Reading binder edits against an HTH marR-type domain-containing protein

The surface this binder covers is mostly helical, with exposed leucines and valines bordered by arginines and acidic side chains. It belongs to an HTH marR-type domain-containing protein from unclassified Aeromicrobium. All structures and outcomes here come from computation, and none from experiment.

Target sequence: MEPLGLLPREGAALLVLRSHGELTQARLGHHLGVDANTLVMILKKLESRGLVERRRDPVDRRRHLVGITVEGDDLRSQVDAAVEQVEARLLRRLDEDEMVTLRELLFLVDDVVGRHRRLAEDP

Starting binder, a 91-residue minibinder: NLFEEIREAIESSPDPEEALKTIEKILEEAVKDSEDPLEVALEAIIGLTKFVKHGVSEEDIAEVLVKVFGPEILEEAINKLFAAAFSSSSQ

Co-folded model of the target and the binder:
Amino acid sequence: MEPLGLLPREGAALLVLRSHGELTQARLGHHLGVDANTLVMILKKLESRGLVERRRDPVDRRRHLVGITVEGDDLRSQVDAAVEQVEARLLRRLDEDEMVTLRELLFLVDDVVGRHRRLAEDP
Amino acid sequence: NLFEEIREAIESSPDPEEALKTIEKILEEAVKDSEDPLEVALEAIIGLTKFVKHGVSEEDIAEVLVKVFGPEILEEAINKLFAAAFSSSSQ
Repeated sequence: MEPLGLLPREGAALLVLRSHGELTQARLGHHLGVDANTLVMILKKLESRGLVERRRDPVDRRRHLVGITVEGDDLRSQVDAAVEQVEARLLRRLDEDEMVTLRELLFLVDDVVGRHRRLAEDP
Repeated sequence: NLFEEIREAIESSPDPEEALKTIEKILEEAVKDSEDPLEVALEAIIGLTKFVKHGVSEEDIAEVLVKVFGPEILEEAINKLFAAAFSSSSQ
């Protein structure tokens, strides 16, 4: 049962785009702390669900801007409600360095979860 | 409380492997005593984030978390924490 049908890093991408507006792929990847290949996979999923869109940067047509859609913002608002509950109880216990550690740990846990799911689906 | 148990396990056990075993037992008991394993998972991740820097690797912590809670509970917990961690302070 998936609450929103998104992987954690996909939900984080929506939050970053809402907070910062349109960003180049490079800047979005920097905010998320993921490499270019991982970001392409995140964006393909989000685009396929109509949650983000890409368009050429009018200033530099060799690159694209990524933006959140109305549908993406609606899904993000459901995430915001959960965030307020977690912030009120848990996250205020962490300083800025501990927040960096949390983000790193969350990516590692996501990777480990994925490995355990693949082992359970042995071909 | 779970935070104090995690802190004591890390501080009283200078050997990272022993600390991990103690943490695993603490988490298993917390899940057993709780009607809400998602809440236990959220608190465990935050507590481990706060105290783990004393020589315990983050990768080992991630393996313990998946072992104790399973992939389904942990996926839900990290969804909530990812959202919060990336929306906090833009300054």

The binder meets the target mainly through helices 3, 4 and 5 and the tail that follows them. Every edit is to the binder, and each mutant is built from and compared with the working design, the best so far.

True or false: the mutant with L42->I and N79->F is predicted to bind about as well as the starting design? True, so neither edit is kept. In helix 3, I42 meets target E87, where leucine only grazed target L90. In helix 5, F79 spreads beyond target P8 to P3, L6, L7 and V79. Binder F86 loses target R103 and F107, however, which may cancel the gain.

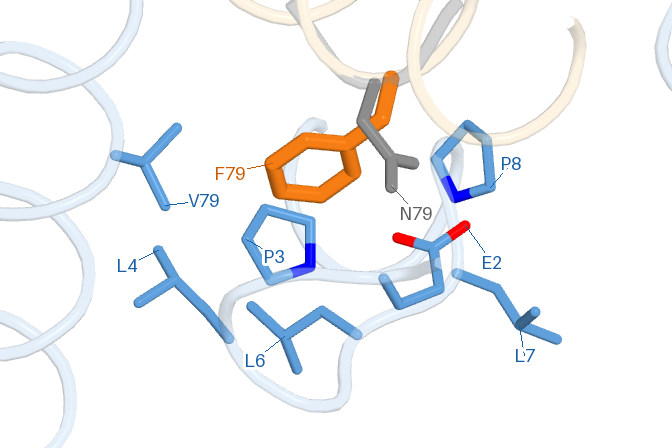
N79->F near target P3, L6, L7 and P8, with the old side chain gray, the new one orange and target residues blue. Only one of the repeated predictions is pictured each time, with dashes for its possible hydrogen bonds; the discussion ignores those that don't recur across predictions.

Do N79->L and K80->I, both in helix 5, leave the target more firmly bound in the model? Yes, and this mutant becomes the working design. L79 keeps asparagine's contact with target P8, while I80 rests against target A82 and V86, the latter only brushed by lysine. Nonpolar side chains probably suit these nonpolar neighbors better, though neither edit can be credited alone.

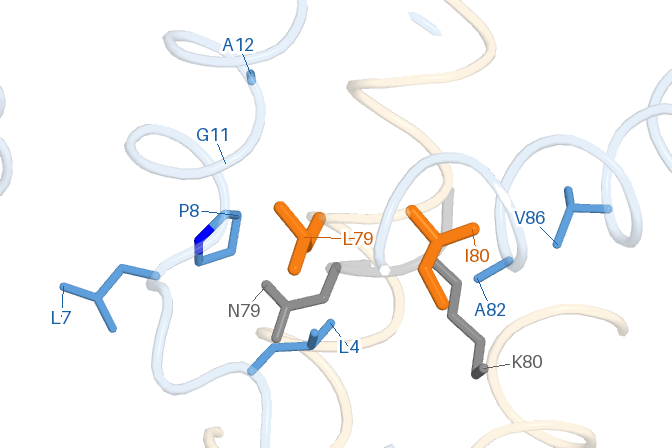
N79->L and K80->I with target P8, A82 and V86.

For predicted binding, is the tail mutant with S89->F and S90->N an improvement or a regression? Neither; it is on par and is set aside. Neither serine held a steady contact. F89 now leans on target R103, N90 finds no lasting partner, and binder I78 loses target D110. A new contact on the flexible tail evidently need not help.

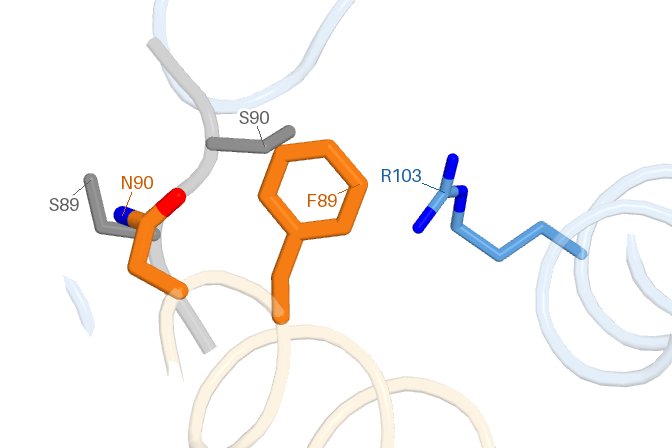
S89->F and S90->N near target R103, with the old binder laid onto the new pose.

Consider E39->D, I46->L and K50->R in helix 3, with P71->M in helix 5. Do they raise, lower or preserve predicted binding? They lower it and are dropped. D39 keeps the salt bridge to target R89, and L46 keeps target L90, L94 and L102. R50 still bonds to target R93 and E98 but leaves L94. M71 reaches target V113, H116 and R117, where proline only grazed V113. Binder I61 and A62 lose target L105 and L108, so the helices may sit less snugly.

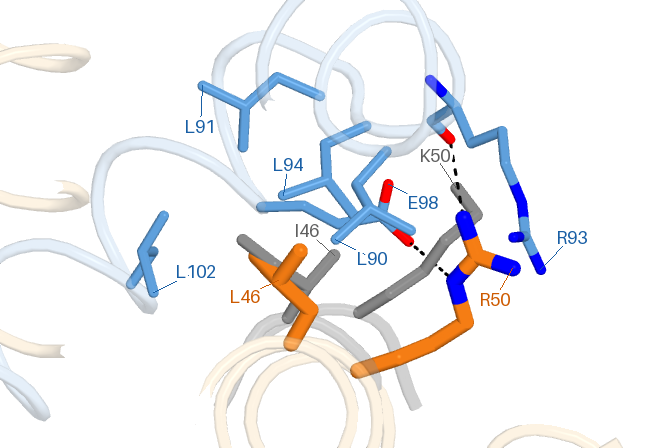
I46->L and K50->R among target L90, R93, L94, E98 and L102.

Suppose A83->M and S89->F are said to leave predicted binding about where it is. Does the claim hold? It does, and the working design stays. In helix 5, M83 adds target G11 and V79 to alanine's contact with L15, and F89 again finds target R103. The contacts do not explain why the added bulk brings no gain.

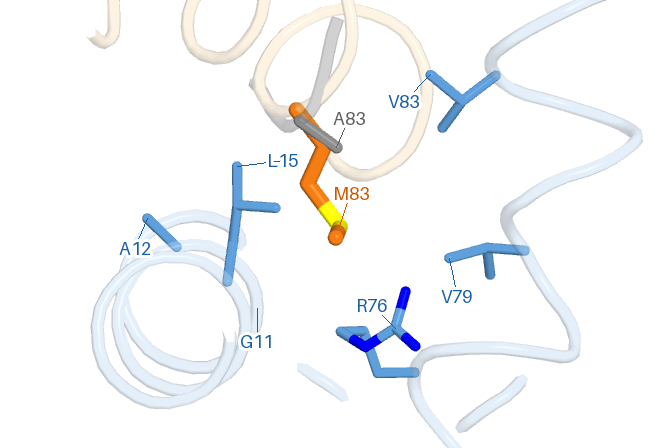
A83->M beside target G11, L15 and V79.

Is the target expected to be held more firmly after E72->M, L79->H, F82->I and S87->A? No, about as firmly, so none is retained. M72 skims target R117 as glutamate did, H79 trades target P8 for L4, and A87 in the tail makes only faint contact. I82 keeps phenylalanine's partners, target P8, A12, L106 and F107, suggesting that this helix 5 site does not require a ring.

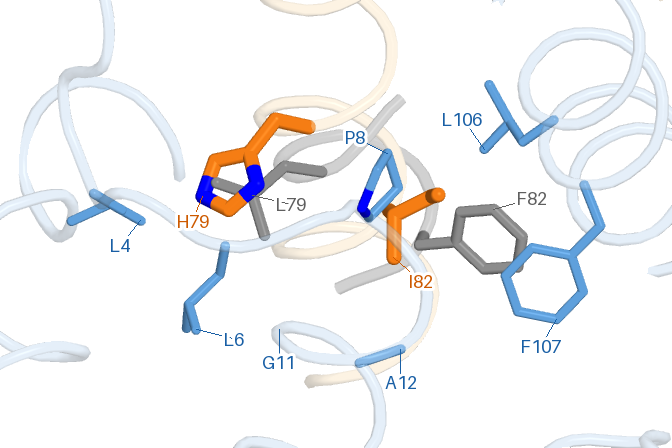
F82->I and L79->H with target L4, P8, A12, L106 and F107.

Do L74->Q and F86->M make for a predicted step forward or back? A step back, and both are discarded. In helix 5, Q74 keeps target V113 and adds hydrogen bonds to D110 and R117. Just past that helix, M86 gives up the ring's contacts with target R103 and F107 and only brushes E87. The pose shifts and binder I46 leaves target L94 and L102, so the new hydrogen bonds may be poor compensation for lost nonpolar contact.

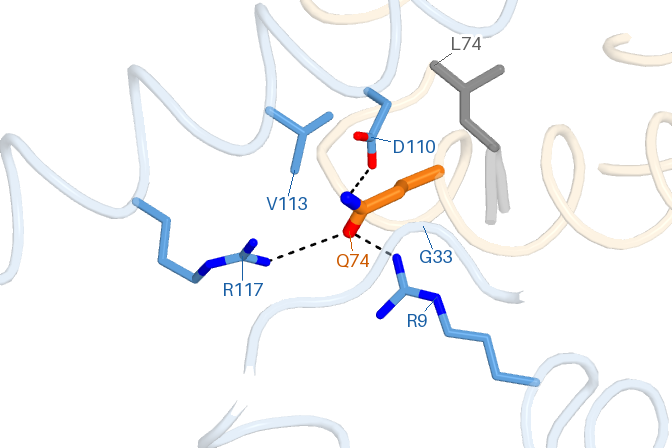
L74->Q near target D110, V113 and R117, with the old binder laid onto the new pose.

Take I78->V, F82->K, A83->M and S89->F together. Does computed binding rise, fall or hold? It rises greatly, and all four enter the working design. The smaller V78 keeps target L106 and V109 but releases P8 and D110. K82 also leaves target P8, along with A12, yet lays its hydrocarbon stem along L106 and F107 and forms a salt bridge with D110. M83 now meets target M1, A12, L15 and V83, and F89 meets A12 and L15.

Since the last two edits made no difference as a pair earlier, the gain probably depends on V78, K82 or both, perhaps partly by making room for M83 and F89.

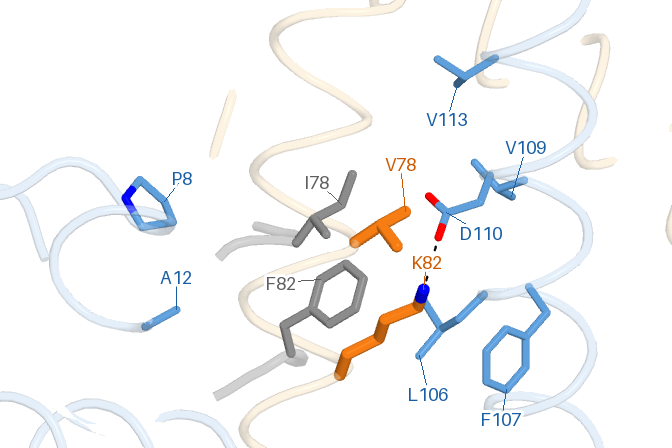
F82->K and I78->V with target L106, F107, V109 and D110.

True or false: with E76->K and A84->K in helix 5, predicted binding matches that of the working design? False; it is far weaker, and the edits are rejected. K76 touches target P8 as glutamate did. K84 turns alanine's contact with target E87 into a salt bridge and reaches V83 and L91, while binder M83 loses target M1 and V83. Lysine may crowd this spot, or two added positive charges may sit badly near the target's arginines.

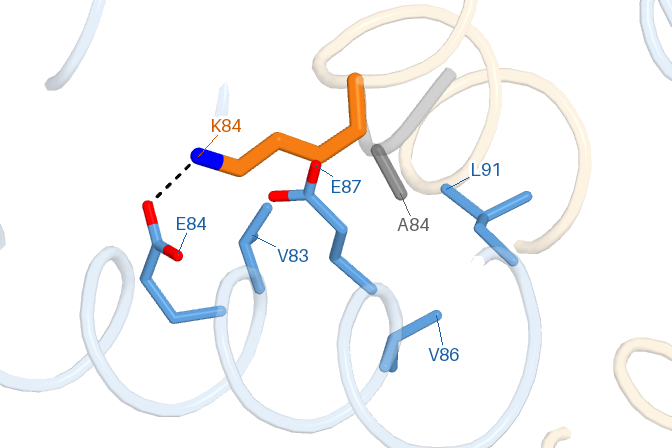
A84->K beside target V83, E87 and L91.

Would P71->R and Q91->H tighten the modelled hold on the target? No, they loosen it and are left out. H91, the binder's last residue, grazes target S19 just as glutamine did. R71 presses on target V113 and R117, which proline only skimmed, but brings its positive charge close to that of R117. Repulsion is a plausible cause, as is losing proline's rigidity at the start of helix 5.

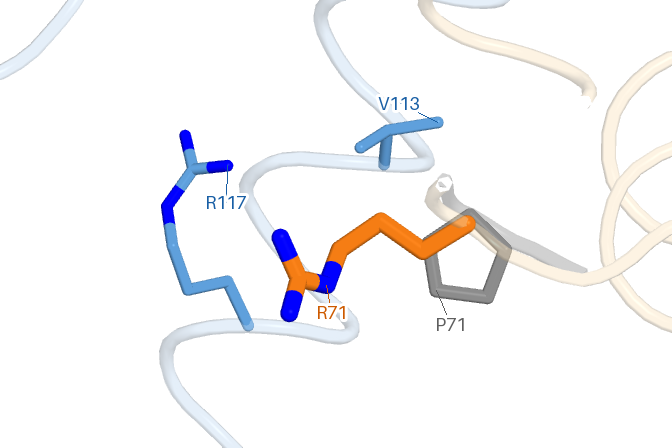
P71->R next to target V113 and R117.

In predicted binding, is the mutant with A85->D and F86->N an advance or a setback? A setback, so the working design stands. At the end of helix 5, alanine's backbone hydrogen bond to target R103 gives way to a salt bridge from D85. N86 has no steady partner, whereas phenylalanine lay against target R103 and F107. The charge pair apparently cannot replace what is lost.

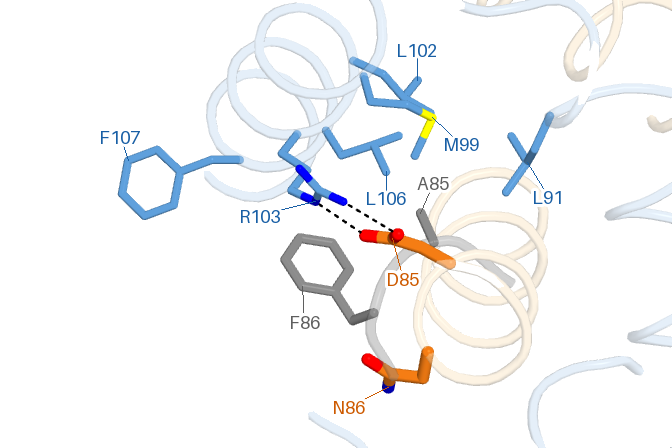
A85->D and F86->N near target R103 and F107.

Consider E58->A, E59->R and I61->V in helix 4, along with A85->L. Is expected binding raised, lowered or preserved? Lowered, and none carries forward. A58 removes a like-charge pairing with target E104, and V61 keeps target L105, but R59 forfeits the salt bridge to target R115. L85 reaches target L91, M99, L102 and R103 without alanine's backbone hydrogen bond. Binder K82 loses target L106 and F107, hinting that leucine's bulk pries helix 5 away.

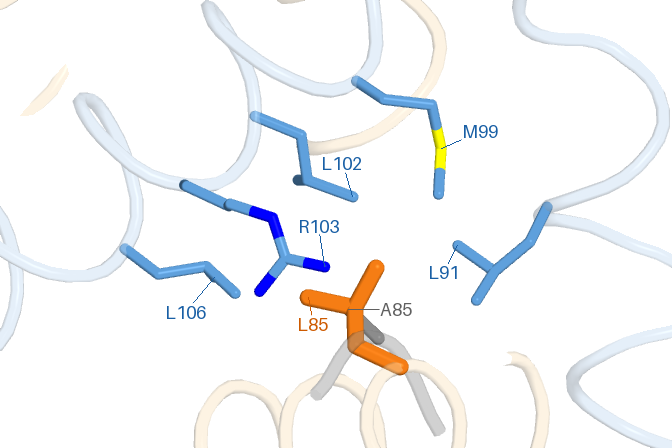
A85->L among target L91, M99, L102 and R103.

Is it true that E58->Q and S90->Y leave predicted binding roughly unchanged? No; it weakens, and both are dropped. Q58 also removes the negative charge near target E104, making only light contacts instead. Y90 adds target V16 and a backbone hydrogen bond with S19 to serine's contact with L15. Yet binder A85 loses its bond to target R103 and binder F86 loses target F107, as though the larger tail pulls them out of place.

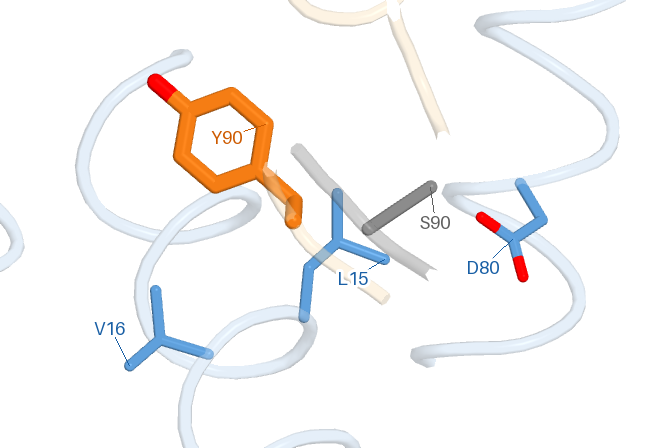
S90->Y beside target L15 and V16.

Does the model bind the target more firmly with I46->V and A85->E? No, far less firmly, and neither is kept. The shorter V46 holds target L90 and L94 but no longer reaches L102, and binder T49 loses target L94. E85 touches target M99 and swaps the backbone hydrogen bond to R103 for a salt bridge. Looser nonpolar contact and a bulky charge in a tight spot may both contribute.

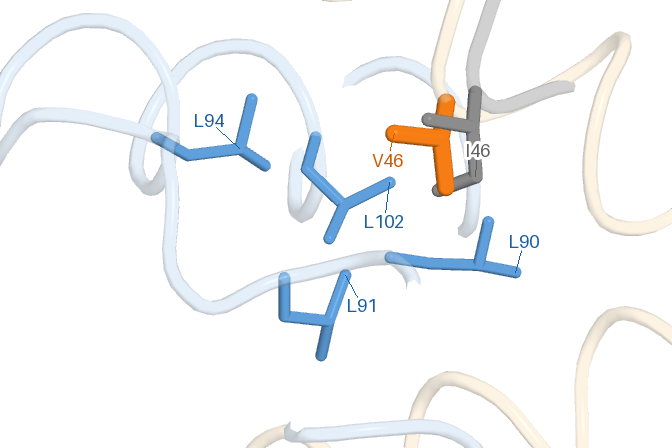
I46->V with target L90, L94 and L102.

What about I46->V paired with F86->E: a predicted improvement or a regression? A regression, though a smaller one, and it too is discarded. V46 again falls short of target L102. E86 makes no steady contact, even with the positive target R103 that phenylalanine touched, and binder A85 loses its hydrogen bond there. The shared valine is suspect, but it is not tested alone.

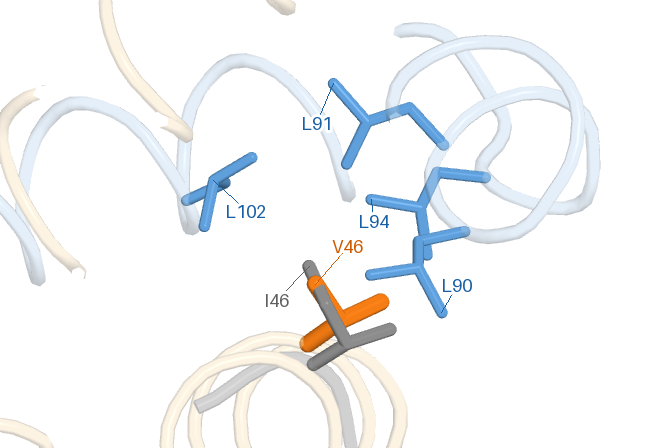
I46->V among target L90, L91, L94 and L102.

Take K50->E, E58->A, E76->D and F86->P. Do they lift, reduce or maintain predicted binding? They reduce it and are not adopted. E50 loses lysine's hydrogen bond to the backbone of target R93, its contact with L94 and its salt bridge to E98, whose charge it now shares. A58 touches target E104 and D76 keeps target P8, but P86 abandons target R103 and F107. The losses at binder positions 50 and 86 seem the likeliest causes.

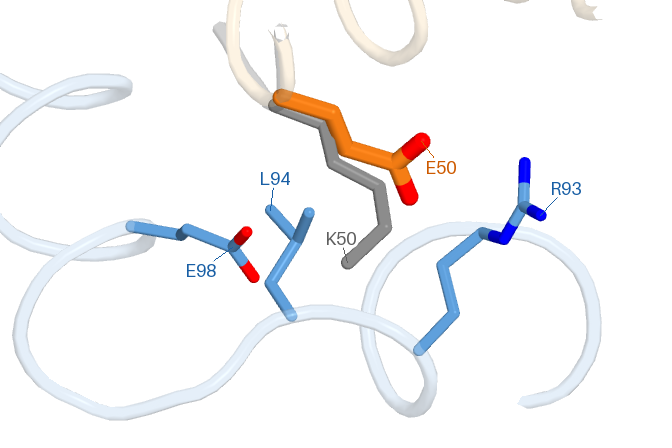
K50->E near target R93, L94 and E98.

The best design overall carries N79->L, K80->I, I78->V, F82->K, A83->M and S89->F. It is predicted to bind far better than the start, with a confidently modelled interface.

Final binder: NLFEEIREAIESSPDPEEALKTIEKILEEAVKDSEDPLEVALEAIIGLTKFVKHGVSEEDIAEVLVKVFGPEILEEAVLILKMAAFSSFSQ

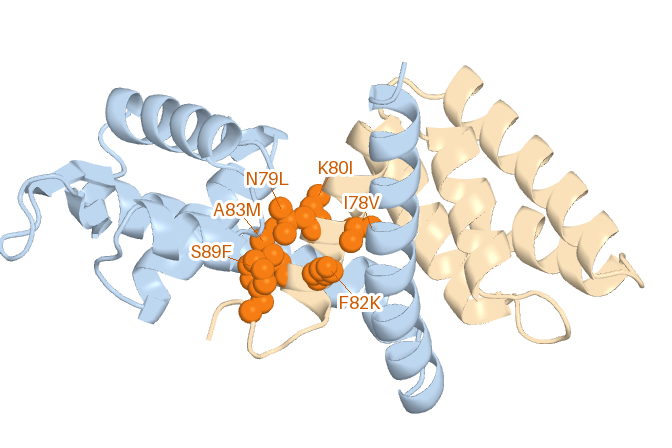
The whole final complex, with the target pale blue, the binder pale orange and side chains that differ from the start as orange spheres.

The predictions favor a nonpolar core along the target's leucines and valines, though grouped edits make each position's role an inference. Binder I46 and T49 cover target L94 and L102, while binder I61, A62, V66, V78 and L81 cover the stretch from target L105 to V112. Nonpolar side chains at binder positions 79, 80, 83 and 89 suit the patch around target P8, A12, L15 and V86. Small alanines appear best at binder positions 84 and 85, followed by phenylalanine at 86 against target R103 and F107.

Around this core, the favored design pairs binder K82 with target D110, K50 with target E98, E59 and E63 with target R115, and E75 with target R117. The predictions argue against shortening binder I46, replacing F86, enlarging or charging A84 and A85, and introducing like charges beside target E98 or R117. Extra contacts or salt bridges offer little when the existing fit loosens to accommodate them.